Mutating a nanobody against a bacterial HhH-GPD DNA repair protein

A tyrosine in one of the target's helices was the most distinctive residue of this site, offering a binder both a ring to pack against and a partner for hydrogen bonding. Around it lay nonpolar side chains, a proline-containing loop, and several aspartates and arginines. The target was a bacterial DNA repair protein of the HhH-GPD family, and the binder was a nanobody. All structures and binding effects described here were computed, not measured.

Target sequence: MRSDRQRLLLDMYAAMSARLGPSGWWPGETPLEVAIGAVLTQNTAWGNVEKAIANLRDAGLLSDVGALLAASPQLVEACIRPSGYFRMKTTRLRDLMLFFDEACAGDLDALSASAGEDGDALRERLLSVKGIGPETADSILLYAFGHPSFVVDAYTRRILSRHGLLPEDVHYDEMRDFFMDVLDPDPVLYNEFHALIVRVAKGWCHKSRPDCAACPLGPFMEGCAC

Starting nanobody: EVQLVESGGGVVQPGGSLRLSCAASGFTSDTYAEYWYRQAAGIERELIASITSDGGTKYVDSVKGRFTISRDNSENTMYLQMNSLRAEDTGLYYCAKLVVVSSPRFTRRSTVKVVWGQGTLVTVSS

Predicted starting complex, target first:
Amino acid sequence: MRSDRQRLLLDMYAAMSARLGPSGWWPGETPLEVAIGAVLTQNTAWGNVEKAIANLRDAGLLSDVGALLAASPQLVEACIRPSGYFRMKTTRLRDLMLFFDEACAGDLDALSASAGEDGDALRERLLSVKGIGPETADSILLYAFGHPSFVVDAYTRRILSRHGLLPEDVHYDEMRDFFMDVLDPDPVLYNEFHALIVRVAKGWCHKSRPDCAACPLGPFMEGCAC
Amino acid sequence: EVQLVESGGGVVQPGGSLRLSCAASGFTSDTYAEYWYRQAAGIERELIASITSDGGTKYVDSVKGRFTISRDNSENTMYLQMNSLRAEDTGLYYCAKLVVVSSPRFTRRSTVKVVWGQGTLVTVSS
């Protein structure tokens, strides 16, 4: 059973990788930029996050944790307006920056090293920050800190439920464990797997009118709910 | 750099047998899974057999019971034993590996991708 699921997931990965090629995508240039992006992408298309990140960079607010903490809320709101919910996200960014200041004096490389020792403990601490849910915490762990924490989202849910692998109302952590229970704890694998899932969901497994005949995952599905 | 070279293809009569080999060179990267694909003329590449790093195997229904994928880690070589061959088995057979590689486009970053061999032709005809 565990061996069967591992084979299925790796075969699905290989089919996506073979069709799409390497994603070549990374959510930011520095761990701090990645963490900020993880908050900004909440309920927002990534293209809008990129605009907000560019604005923050142009304003000099991505240099260190202290730059964001010292900035006026109005300046931060103006920079991140493209991401929507910008008043709420400004508060969430401040709370995350305060967490980093308290946890590592703003030294995210030091925090990254400690995640290699006990990433589950760091996940719990991240989840205690107001406005940081499981998806955001796992995104920070995986993409900013290189900790093998699998990121799942609405695209993952849609593909897995349509393939009959999990119910549509599955809890986040159960969906995350569907991968982590059987895949090697390899952040390189997890990173690209998530990216391929997103690309397949956008290219073929549309919310409305999925194109299962052309989908790289189509052959894996008996009873695809198209 | 991982390179895969298939061998063992050829012409065989229906009901015959053939053993394909896939020799890997250039590397000790983590390999997650290994595959055989085939491509008949005018058709997209089809996955027909897989083997994971722990030795678990899977086959598409059309080859199940006739084809066996195996691996010799000491020789860094994967095999496909093909028995009871049929005309519809004719095609170009590719081995592939799911491996960690350094991305040329994104220097200093690794990714996991499929690496292909060049293919070996199998023709089943009387």

Residues are numbered sequentially along each chain, without an antibody numbering scheme. CDR1, CDR2 and CDR3 are the nanobody's variable loops, and the framework supports them. Each mutant was made from, and compared with, the best design so far, called the template.

Mutant 1. Y32F removed the hydroxyl from a CDR1 tyrosine that hydrogen-bonded to target D186 and lay against L10, D184, D186 and L189. The mutant ranked about level with the template, which was kept. F32 still touched D186 and L189, but the other contacts at this position were gone, as was a salt bridge from nanobody E44 to target R19. The ring alone apparently did most of the job in this setting.

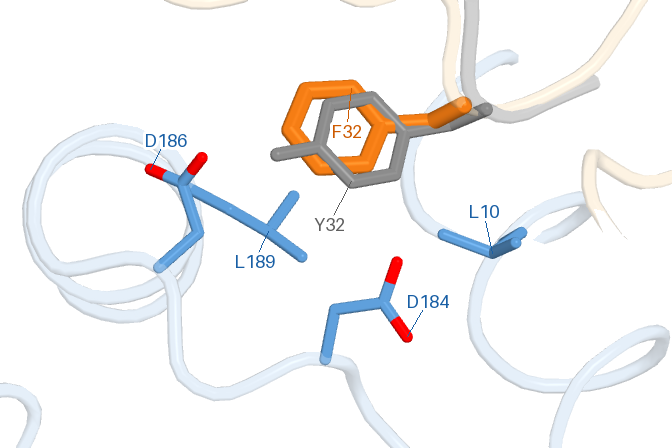
Y32F beside target L10, D184, D186 and L189, with the old side chain in gray, the new one in orange and target residues in blue. Here and below, any dashes link polar atoms that lie close in one sampled model; the text goes by what most predictions agree on, which may be fewer bonds.

Mutant 2. R109S+V112L altered CDR3. R109 had no steady partner, whereas V112 nestled against target Y13, V188 and L189 and hydrogen-bonded to Y13 through its backbone. The pair was predicted to diminish binding greatly and was dropped. No reliable model of the complex emerged. The longer leucine may have crowded a snug site, but the loss of the arginine could also have mattered.

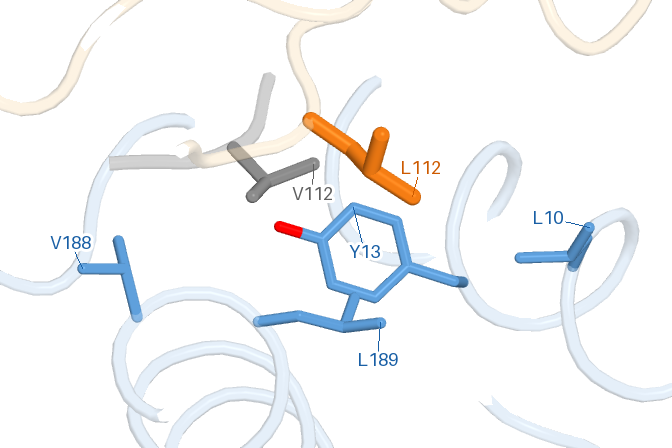
V112L with target L10, Y13, V188 and L189.

Mutant 3. V100T replaced a CDR3 valine that only grazed target D186 with a polar residue of similar shape. This mutant ranked higher and became the template. T100 made no lasting contact with the target. Elsewhere, nanobody K58 settled against target R7, and the salt bridge from nanobody E44 to target R19 disappeared. These contacts did not readily explain the gain.

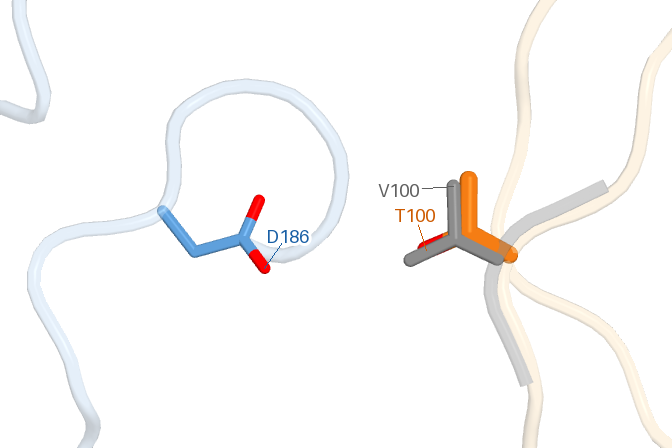
V100T near target D186.

Mutant 4. T111Y put a large aromatic ring where a CDR3 threonine rested on target P22. Predicted binding diminished sharply, so T111 stayed. The nanobody could not be placed on the target with confidence. Excess bulk was one possible cause, and the loss of something particular to threonine was another.

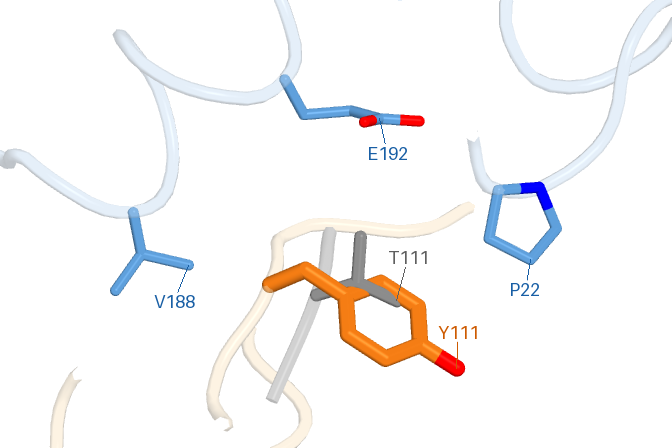
T111Y with target P22, V188 and E192.

Mutant 5. T111S changed the same threonine beside target P22, keeping its hydroxyl and removing only a methyl group. It ranked far lower, again without a trustworthy pose, and was discarded. Crowding could not account for both a larger and a smaller replacement faring badly. Threonine branches at its beta carbon, which favors an extended backbone, so it may have helped hold CDR3 in shape.

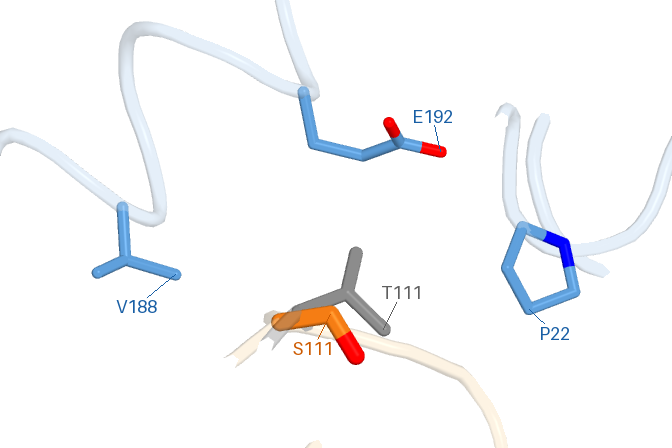
T111S with target P22, V188 and E192.

Mutant 6. D30R+K113I reversed the charge of a CDR1 aspartate with no steady target contact and replaced a CDR3 lysine that leaned on target P22. Together the mutations were predicted to boost binding, and both were carried forward. R30 formed salt bridges with target D184 and D186, while I113 kept the contact with P22. Nanobody R109 gained a hydrogen bond to the backbone of target W25, and nanobody K58 and T111 eased away from R7 and P22, respectively. A positive charge plausibly suited the acidic loop, and a nonpolar side chain the proline ring, but neither mutation was tested alone.

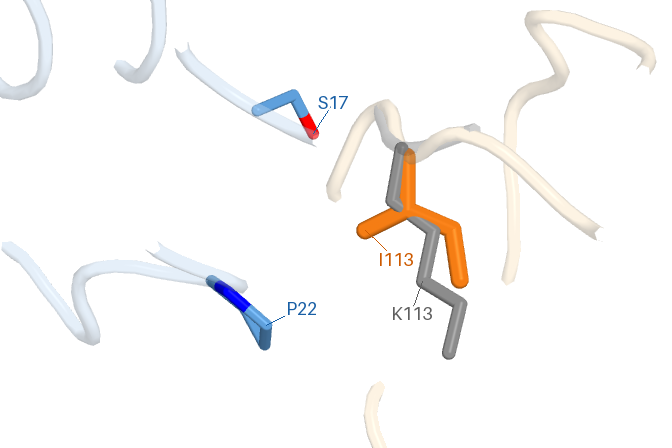
K113I beside target S17 and P22.

Mutant 7. R109W+T111S replaced the CDR3 arginine that now hydrogen-bonded to the backbone of target W25 and W26, along with the threonine that brushed P22, V188 and E192. The result ranked far lower, leaving the template unchanged. W109 lay against W26 without those hydrogen bonds, and S111 kept the same faint contacts as threonine. Trading hydrogen bonds for packing may have been costly. However, T111S alone had already fared very badly in the previous template, so the tryptophan's share was unknown.

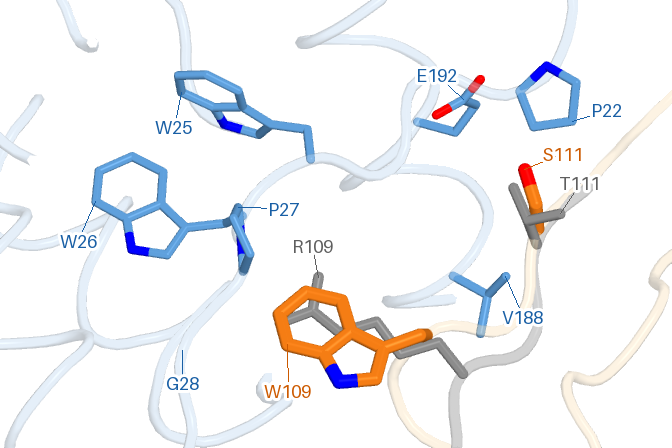
R109W+T111S with the target loop around P22, W25 and W26, and with V188 and E192.

Mutant 8. Y32M+V114W removed a ring from CDR1 and added one to CDR3. Y32 had touched target L10, D186 and L189, with a hydrogen bond to D186, and V114 had sat against target A14. A large loss of binding was predicted, and neither mutation was kept. There was no dependable pose to inspect. Flexible methionine may have been a poor substitute for the ring that phenylalanine had preserved, or tryptophan may have been too bulky so close to the target helix.

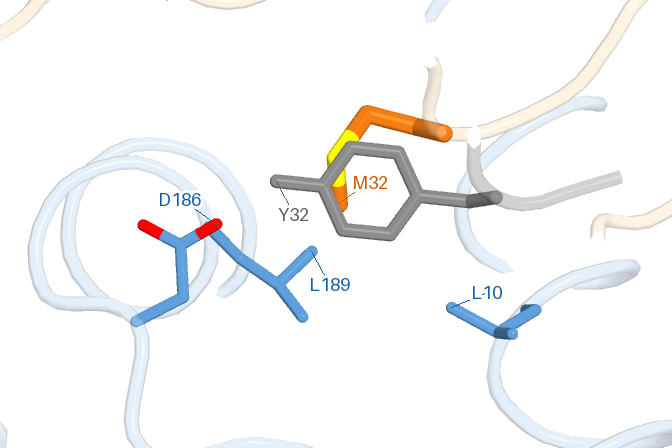
Y32M with target L10, D186 and L189.

Mutant 9. L98Y enlarged a CDR3 leucine that was tucked against target L10 and Y13. This single mutation ranked far lower, and leucine was retained. The modelling found no convincing arrangement of the complex. A reasonable inference was that the space against the helix suited a medium-sized nonpolar side chain and could not take a rigid ring with a polar tip.

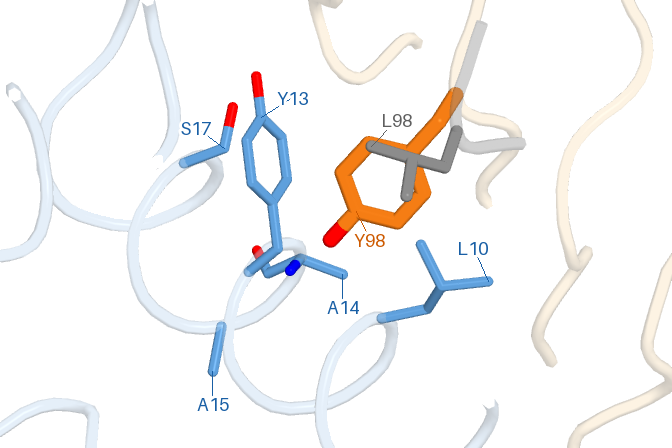
L98Y laid onto the template's pose, with target L10, Y13, A14, A15 and S17.

Mutant 10. S50H+V112L changed a CDR2 serine that lightly touched target D11, together with the CDR3 valine that met Y13, V188 and L189. The combination was predicted to diminish binding severely and was set aside. Its pose was too uncertain for contacts to be read. Both mutants containing V112L had now fallen far, each with a different companion mutation. That cast suspicion on the leucine, although it did not isolate its effect.

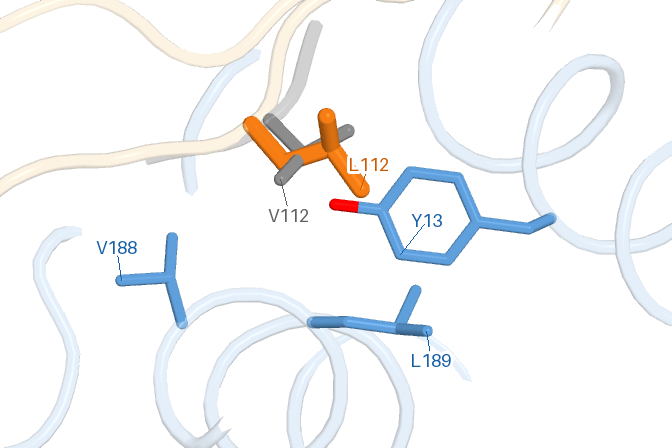
V112L with target Y13, V188 and L189.

Mutant 11. T100I restored a nonpolar side chain at a CDR3 position where threonine had no regular target partner. Predicted binding was essentially unchanged, so the template kept T100. I100 merely skimmed target V188. Because isoleucine matched threonine here, the earlier gain over valine was hard to attribute simply to polarity.

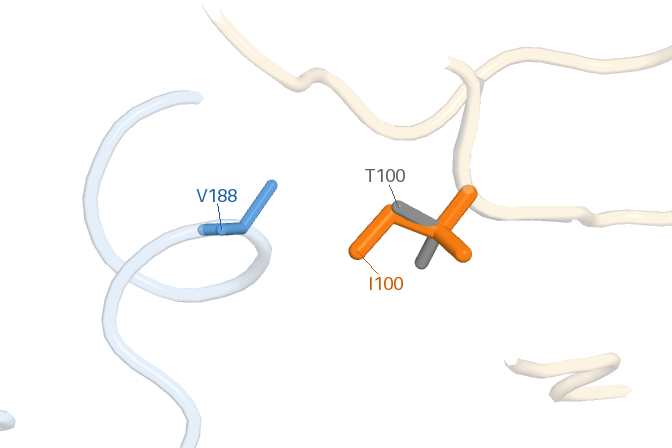
T100I near target V188.

Mutant 12. R30K+T111R exchanged the CDR1 arginine that bridged to target D184 and D186 for lysine, and put arginine in place of the CDR3 threonine lying loosely by P22, V188 and E192. It ranked far lower and was not adopted. K30 kept a salt bridge only with D184, and R111 pressed against P22. Nanobody K58 returned to target R7, while nanobody R109 lost its hydrogen bond to the W25 backbone. Poorer charge pairing could have contributed, but the result also fitted the idea that CDR3 relied on threonine at position 111.

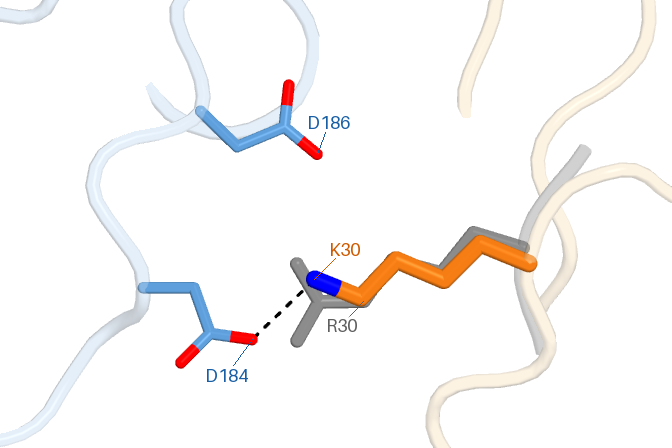
R30K with target D184 and D186.

Mutant 13. K58S shortened a CDR2 lysine that made only glancing contact with target D11. The mutation was predicted to boost binding and joined the template. S58 came just within reach of target R7 and D11. Removing a long, positive side chain near R7 may have relieved repulsion or crowding, though such faint contacts left the cause uncertain.

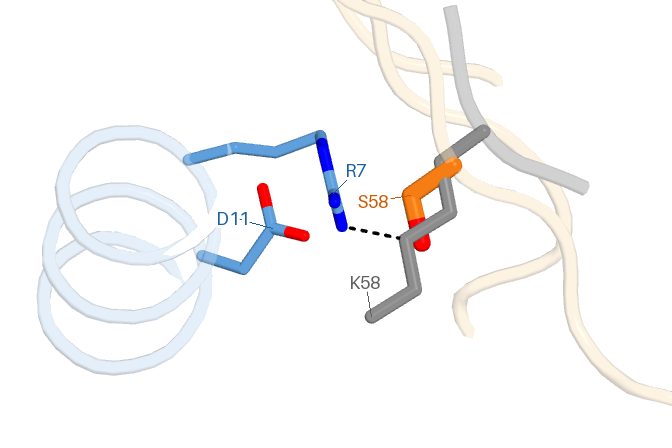
K58S with target R7 and D11.

Mutant 14. Y35M+S50H changed residues facing the same target helix. In CDR1, Y35 had hydrogen-bonded to the backbone of target L10 and rested on D11 and A14, while in CDR2, S50 had by now formed a hydrogen bond to D11. The mutant ranked lower, and the template stood. M35 touched only A14, whereas H50 hydrogen-bonded to D11 and lay against R7 and D11. Nanobody L98 gained contact with target L10, but nanobody E44 lost its salt bridge to R19, present again in this template, and nanobody T57 lost its backbone hydrogen bond to R7. The added packing apparently did not make up for the lost polar contacts, though the two mutations could not be judged separately.

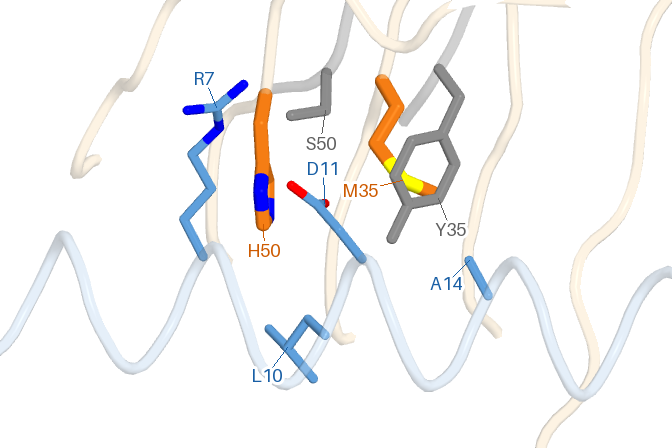
Y35M+S50H with target R7, L10, D11 and A14.

The best design overall was mutant 13, which carried D30R+K58S+V100T+K113I. It ranked far higher than the starting nanobody, and its interface was predicted with confidence.

Final nanobody: EVQLVESGGGVVQPGGSLRLSCAASGFTSRTYAEYWYRQAAGIERELIASITSDGGTSYVDSVKGRFTISRDNSENTMYLQMNSLRAEDTGLYYCAKLVTVSSPRFTRRSTVIVVWGQGTLVTVSS

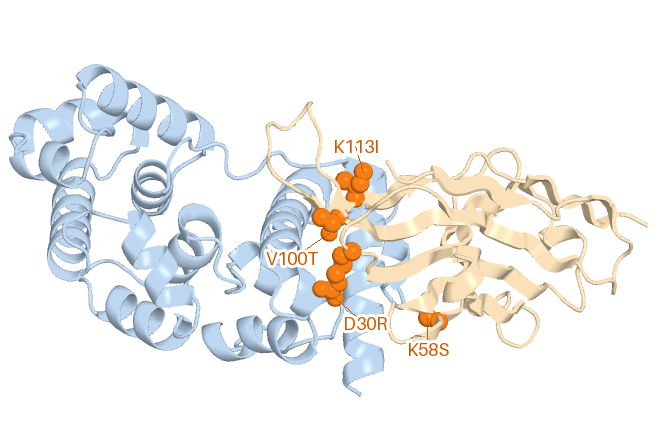
The final complex, with the target in pale blue, the nanobody in pale orange and the side chains that differ from the start as orange spheres.

The predictions favored a binder with modestly sized nonpolar side chains around target Y13. Nanobody L98 and V112 met that tyrosine, with V112 adding a backbone hydrogen bond and reaching V188 and L189. Nearby, nanobody V114 covered target A14, and nanobody F106 and I113 lay against P22.

Around this center, the favored design paired nanobody R30 with target D184 and D186 and kept an aromatic ring at position 32, where phenylalanine had served about as well as tyrosine. Nanobody Y35, S50 and T57 hydrogen-bonded along the target helix bearing R7, L10 and D11, nanobody E44 paired with R19, and nanobody R109 reached the backbone of W26. Serine was preferred to lysine at position 58, and threonine or isoleucine suited position 100.

The clearest things to avoid were tyrosine at nanobody position 98 and any of the tested replacements for T111, a residue that mattered despite its light contact with the target. Larger side chains at 50, 112 or 114, methionine at 32 or 35, lysine at 30 and the loss of R109 also appeared in lower-ranking mutants, but always alongside another mutation, so the predictions argued against them less firmly.